Q: The target is the integron-associated effector binding protein domain-containing protein from the Terrabacteria group.

Target sequence: MSQKAIITFQIHQEAFAFLGNENIVTESSDFGQIWGHFFEIGGYEPILPYAVDTKPVNIWCINEQGERIYFQGLFVQNVDKVPEGYKLARFPAGDFLVVTTEWMETNDEAVGDAGNGRVNRYAETVAMPEGYVRNDGPVTAIEKENADTPDGSRYEVWVPIRKVTESGK

Starting minibinder: LLERFMRRLQELRARLGPEEFERIARAVGRELGFSRVAERVIRALRAGELPDESNFRQLYRFIFRIQKAAERRLAQ

Predicted complex (target, then binder):
């Protein structure tokens, strides 16, 4: 079917907590194994009692050792018990450039081969809004499957950004 | 790891029969909004092959859900 246009818009995200499975990723990492293991340990089910939003989220970040982290999970609140094998992380408030598409009717369209790959590729080189630069960490990208809304489904990549100020250089 | 999951699906398919298994698989696909993923997995099972690993999250989410649905059906 026809592809939907890539669109972008800015958001401010309040500070948030994330509960998920943490992976250290290298050039040799096998993402098939990463996802297979995620569902083998329980996937999203142990996270759901705490979920603020049940839309799947992946977070890319750099840890204090400079290692690349791929985090599979959900946005959460009021976590009183961290499930075995999962990690609770907290992230500060920040601004993001959301790279996505127009809403689509099905998840196949939104996250199929043409959908999420195209958005990911566009987000890698997207121009920053006027007066902003790409924020270099520790979060480097957030991926959200914004599916099954009243408007439809779409795949979103949140690119962290920060405002450039002459006095704040 | 995909090989192990697909071997399990082949076992469930054999016990239920292809027609009943595919009915369950398609129902799960419709429920999740992943009908194309469902057809991809069905095609792979028929051919005795591994499915293309595009969209790993959707693929493994579907595989685990159909496995549970098929196991539930067999327990009845």

A: All the structures and binding outcomes here come from computation, not from measurement.

Q: What happens when the starting binder takes R36K, F56L and R61V together?

A: Computed binding goes down. In the parent, the best design so far, binder R36 in helix 3 lies against target D108 and makes a backbone hydrogen bond to it. In helix 4, F56 rests on target F31, G32 and W35, and R61 on target F39. Smaller side chains may cover this aromatic surface less well, but the mutant cannot be placed reliably on the target, and no single mutation can be blamed. The starting design stays the parent.

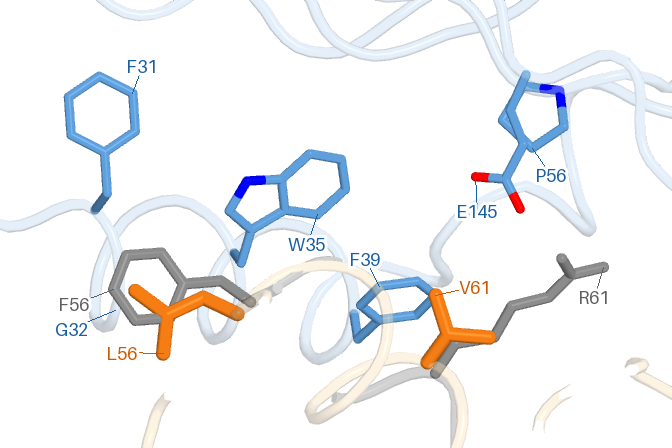
Binder mutations F56L and R61V, with old side chains in gray, new ones in orange, and target residues including F31, W35 and F39 in blue. Here and below, any dashes link polar atoms that lie close in one sampled model; only those that persist from model to model count as bonds in the text.

Q: What about F34H, S35H and S54N?

A: The combination is predicted to be tolerated. Binder loop residue F34 leans on target N107, whereas histidine only grazes that area. H35 keeps the backbone hydrogen bond to target D108, and N54 gives up a faint contact with target D113. Elsewhere, binder R40 gains a salt bridge to D113, perhaps offsetting losses such as binder L32's hydrogen bond to N107. Without an improvement, the mutations are not carried forward.

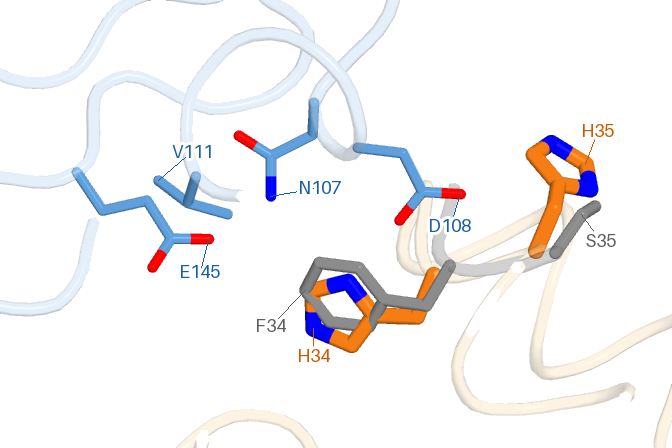
Binder mutations F34H and S35H near target N107, D108, V111 and E145.

Q: How does L1M fare?

A: Computed binding stays about level. Leucine at the binder's N-terminus touches target Q33, G36 and H37. Methionine, also hydrophobic but unbranched and more flexible, keeps only G36, so the other contacts seem dispensable in this setting. The parent is unchanged.

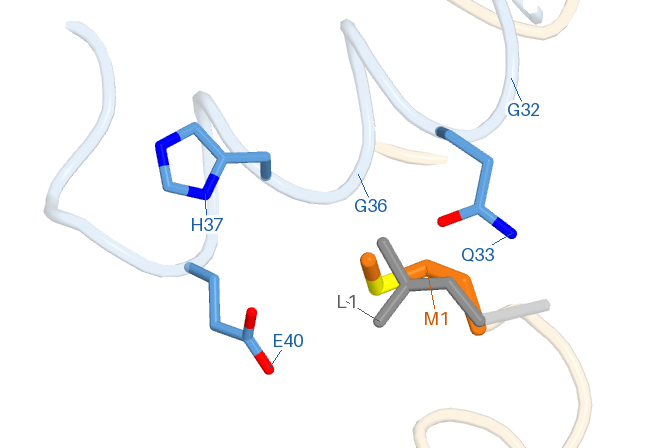
Binder mutation L1M beside target Q33, G36 and H37.

Q: And Y60S?

A: Computed binding goes down sharply. From binder helix 4, Y60 spreads across G32, W35, G36 and F39 on a target helix. Glycines have no side chain, so they leave room for a broad ring to lie close to the backbone, next to the target's aromatics. Serine is probably too small and polar to fill that space, although this design gives no dependable complex to inspect. Tyrosine stays.

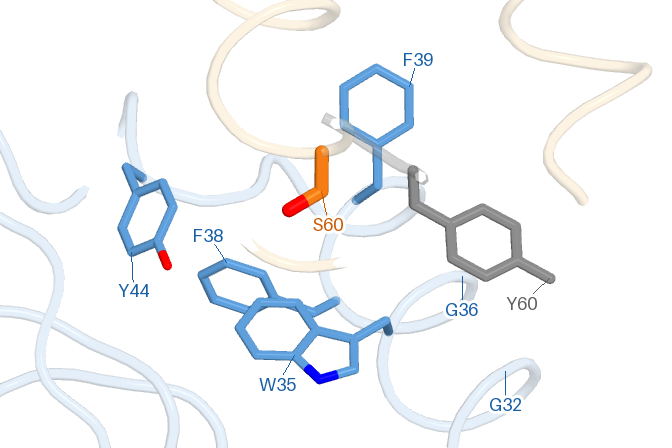
Binder mutation Y60S facing target G32, W35, G36 and F39.

Q: What does F5W do?

A: It is predicted to be tolerated. In binder helix 1, phenylalanine contacts target G36, while the larger tryptophan settles against target F39 and E40 instead. This looks like an even trade along the same target helix, and the parent keeps F5.

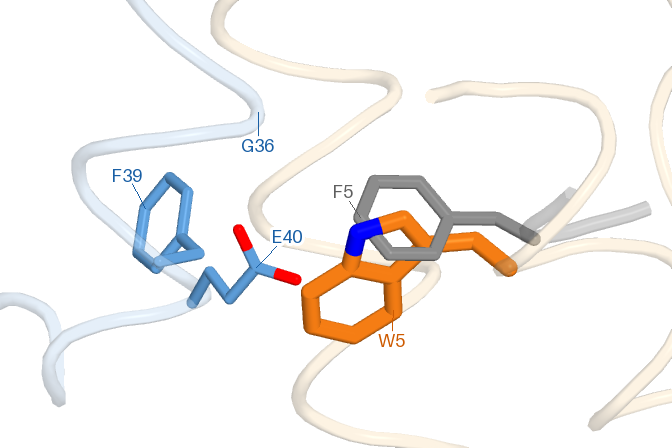
Binder mutation F5W with target G36, F39 and E40.

Q: Suppose the design carries S35D, R36K and D52K.

A: Computed binding hardly moves. Binder positions 35 and 36 both retain their backbone hydrogen bonds to target D108, and K36 lies against it as arginine does. D35 brings a negative charge close to that aspartate, while binder F34 gains a contact with it. Position 52 has no lasting contact with either charge. Reliance on the main chain may explain why this end of helix 3 accepts new side chains. The parent remains as it is.

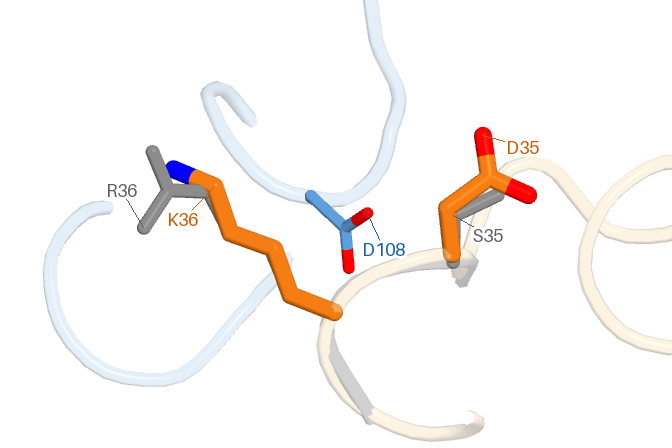
Binder mutations R36K and S35D around target D108.

Q: What is the result of F64V?

A: This mutation is predicted to be tolerated. Valine in binder helix 4 still reaches target F39, suggesting that a smaller hydrophobic group can do the ring's job. Binder F5, L32 and N55 lose contacts elsewhere at no evident cost, but nothing is gained, so F64 is retained.

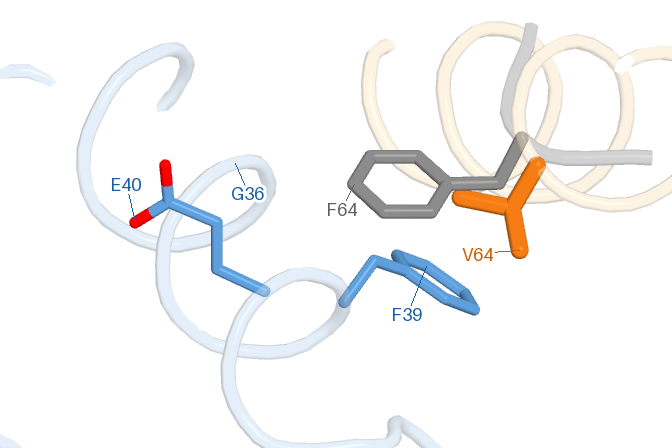
Binder mutation F64V near target G36, F39 and E40.

Q: How about R57K?

A: Computed binding is essentially unchanged. R57, in binder helix 4, rests against target W35 and forms a salt bridge with target E145. Lysine keeps the W35 contact and pairs with target E143 instead. Both residues offer a long aliphatic stem with a positive tip, which plausibly suits an aromatic ring with acids nearby. The parent keeps arginine.

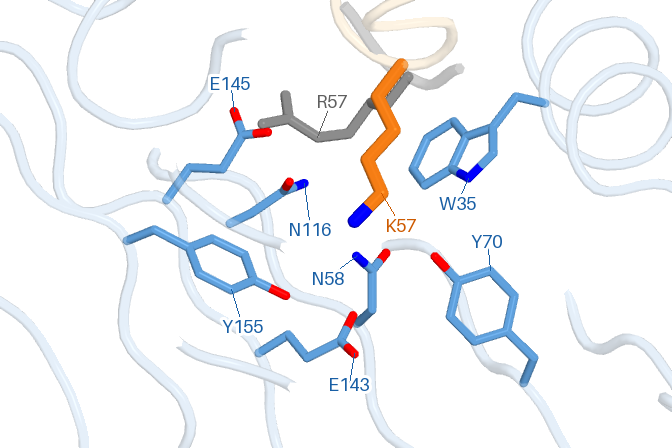
Binder mutation R57K among target residues including W35, E143 and E145.

Q: What follows from F34Q?

A: Computed binding holds roughly steady. The binder loop loses the ring's packing against target N107, and glutamine merely brushes target D108. Binder N55 also comes away from target G112. Together with the histidine variant, this suggests that position 34 does not require phenylalanine. The mutation is not adopted.

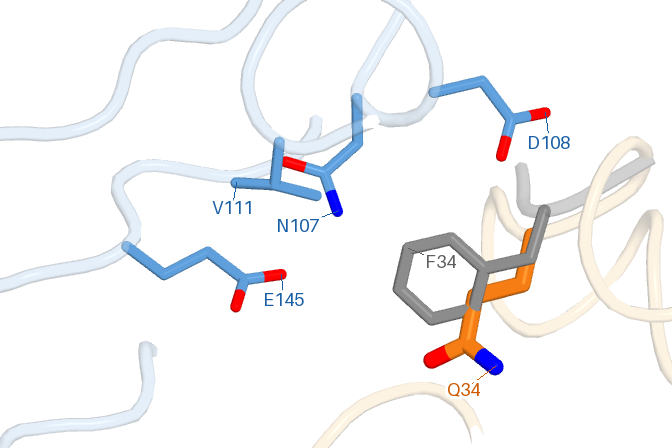
Binder mutation F34Q beside target N107, D108, V111 and E145.

Q: And F34N with S35E and Y60T?

A: That set is predicted to be severely damaging. No trustworthy bound arrangement emerges, so the fate of the parent's contacts from F34 to target N107 and from S35 to target D108 is unknown. Those positions accept other substitutions, which makes Y60T the likeliest cause: threonine, like serine, has no ring to lay over target G32 and G36. The other mutations may contribute, and all are dropped.

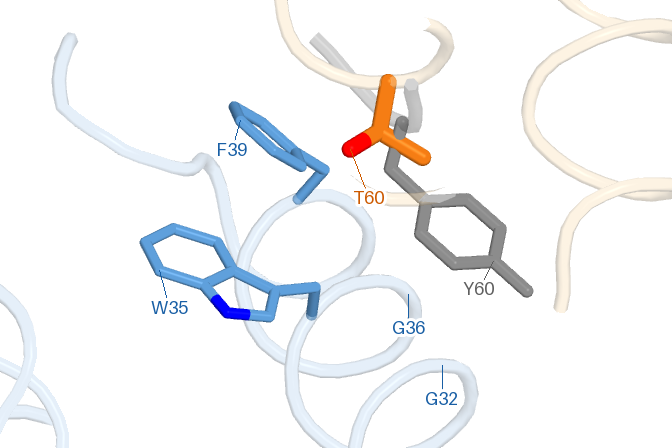
Binder mutation Y60T opposite target G32, W35, G36 and F39.

Q: What does R61S do on its own?

A: It is predicted to be tolerated. Serine in binder helix 4 still touches target F39, while binder N55 loses its contact with target G112. Neither arginine's length nor its positive charge seems necessary here. The starting design is still the parent.

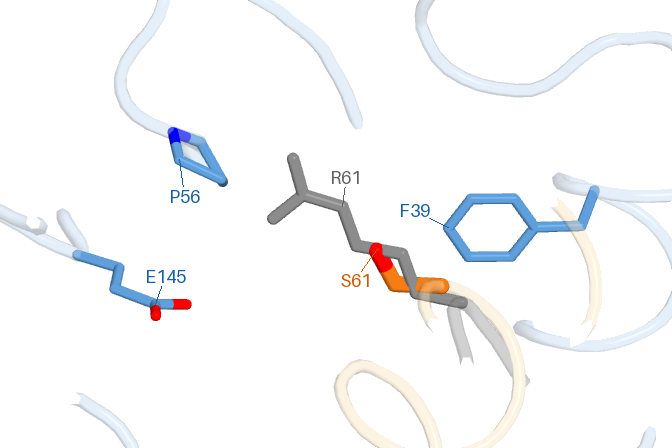
Binder mutation R61S with target F39, P56 and E145.

Q: How does a design with F34D, F56W and Y60Q compare?

A: Computed binding goes down by a wide margin. These mutations replace the binder rings that meet target N107 and the target helix from F31 to F39, and the new contacts are too uncertain to describe. The result matches the other designs lacking Y60. Tryptophan might also crowd its site, and aspartate might be repelled by target D108, but the effects cannot be separated. The parent stands.

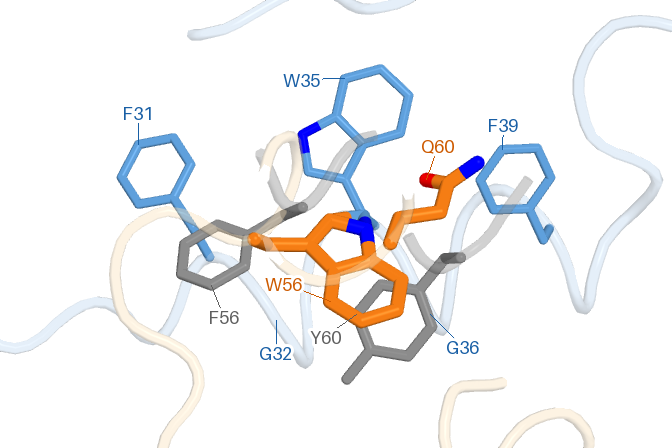
Binder mutations Y60Q and F56W against target F31, G32, W35, G36 and F39.

Q: What about R61E?

A: Computed binding goes up, and this design becomes the parent. Glutamate contacts target F39 just as arginine does, and binder N55 loses target G112, as it also does with R61S. The contacts therefore do not explain the gain. Since neutral serine makes little difference, the negative charge itself may help, though no salt bridge to the target appears.

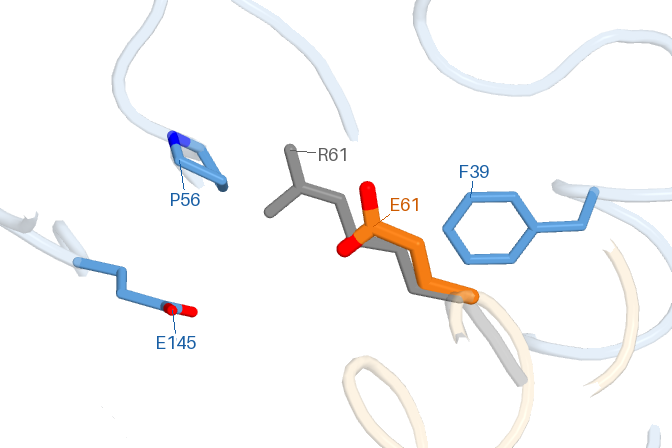
Binder mutation R61E near target F39, P56 and E145.

Q: What does L1M do in this parent?

A: Here it is predicted to be advantageous. With E61 present, binder L1 touches target Q33 and G36, and methionine extends that to target H37. The added packing may account for the gain. The same mutation is neutral in the starting design, so its value appears to depend on the rest of the binder. The parent now carries M1 and E61.

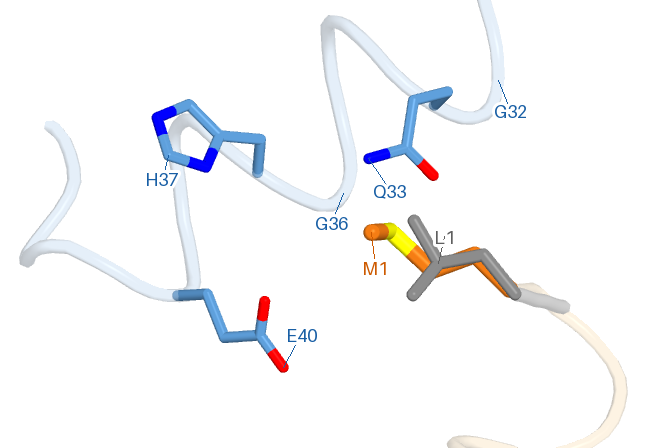
Binder mutation L1M alongside target Q33, G36 and H37.

Q: And adding R36K, Q58T and E61D?

A: Computed binding goes up, and all three are kept. Binder K36 preserves the packing and backbone hydrogen bond with target D108, and D61 stays on target F39. In helix 4, Q58 contacts target V111 and hydrogen bonds to target E145, whereas the shorter threonine only skims them.

The gains lie elsewhere. Binder F5 reaches target F39, binder G33 adds a main-chain hydrogen bond with target N107, and binder F34 meets target D108. Binder E53 also no longer sits near the like charge of target D30. The binder may be seating itself better overall, but no one mutation can take the credit.

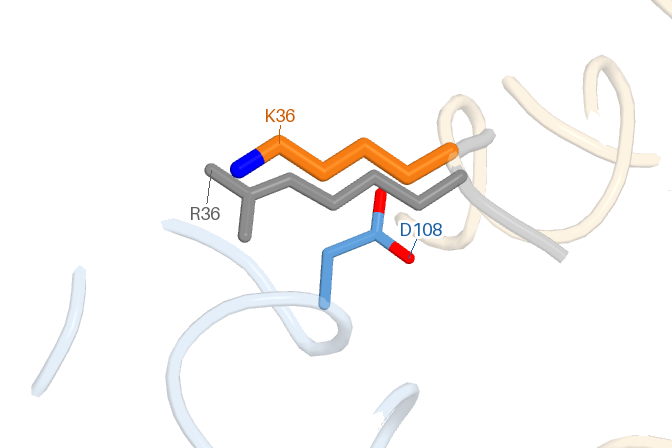
Binder mutation R36K next to target D108.

Q: Which design ranks highest overall?

A: The one that differs from the start by L1M, R36K, Q58T and R61D. Its computed binding is far above the starting design's, and its interface is predicted with confidence.

Its sequence: MLERFMRRLQELRARLGPEEFERIARAVGRELGFSKVAERVIRALRAGELPDESNFRTLYDFIFRIQKAAERRLAQ

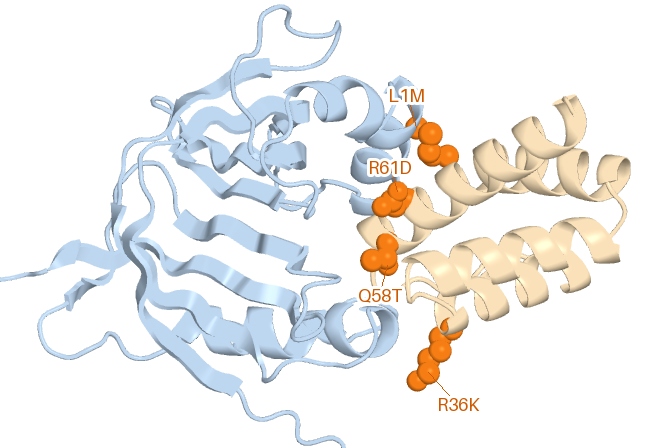
The whole final complex, with the target in pale blue, the binder in pale orange, and side chains that differ from the start as orange spheres.

Q: So what does this target want from a binder?

A: Above all, the predictions favor aromatic rings against the target helix bearing G32, W35, G36 and F39. Binder Y60 covers that patch and, in the final design, hydrogen bonds to the backbone of target G32. Binder F56 lies alongside on target F31, G32 and W35. Both designs that replace it fare worse, though neither changes it alone.

They also favor a binder backbone at positions 32 to 36 that hydrogen bonds to target N107 and D108, with some freedom in the side chains at 34 to 36. Long, positive side chains meet the target's acids: binder R4 pairs with target E40, binder R40 with target D113, and arginine or lysine at binder position 57 with target E145 or E143. Of these positions, only 57 is varied.

At binder position 61 the predictions prefer an acidic residue, and with glutamate there, methionine at position 1. Position 5 accepts tryptophan and position 64 valine. What they argue against most clearly is a small or polar, non-aromatic replacement for Y60 and, with less certainty, a change of size at F56.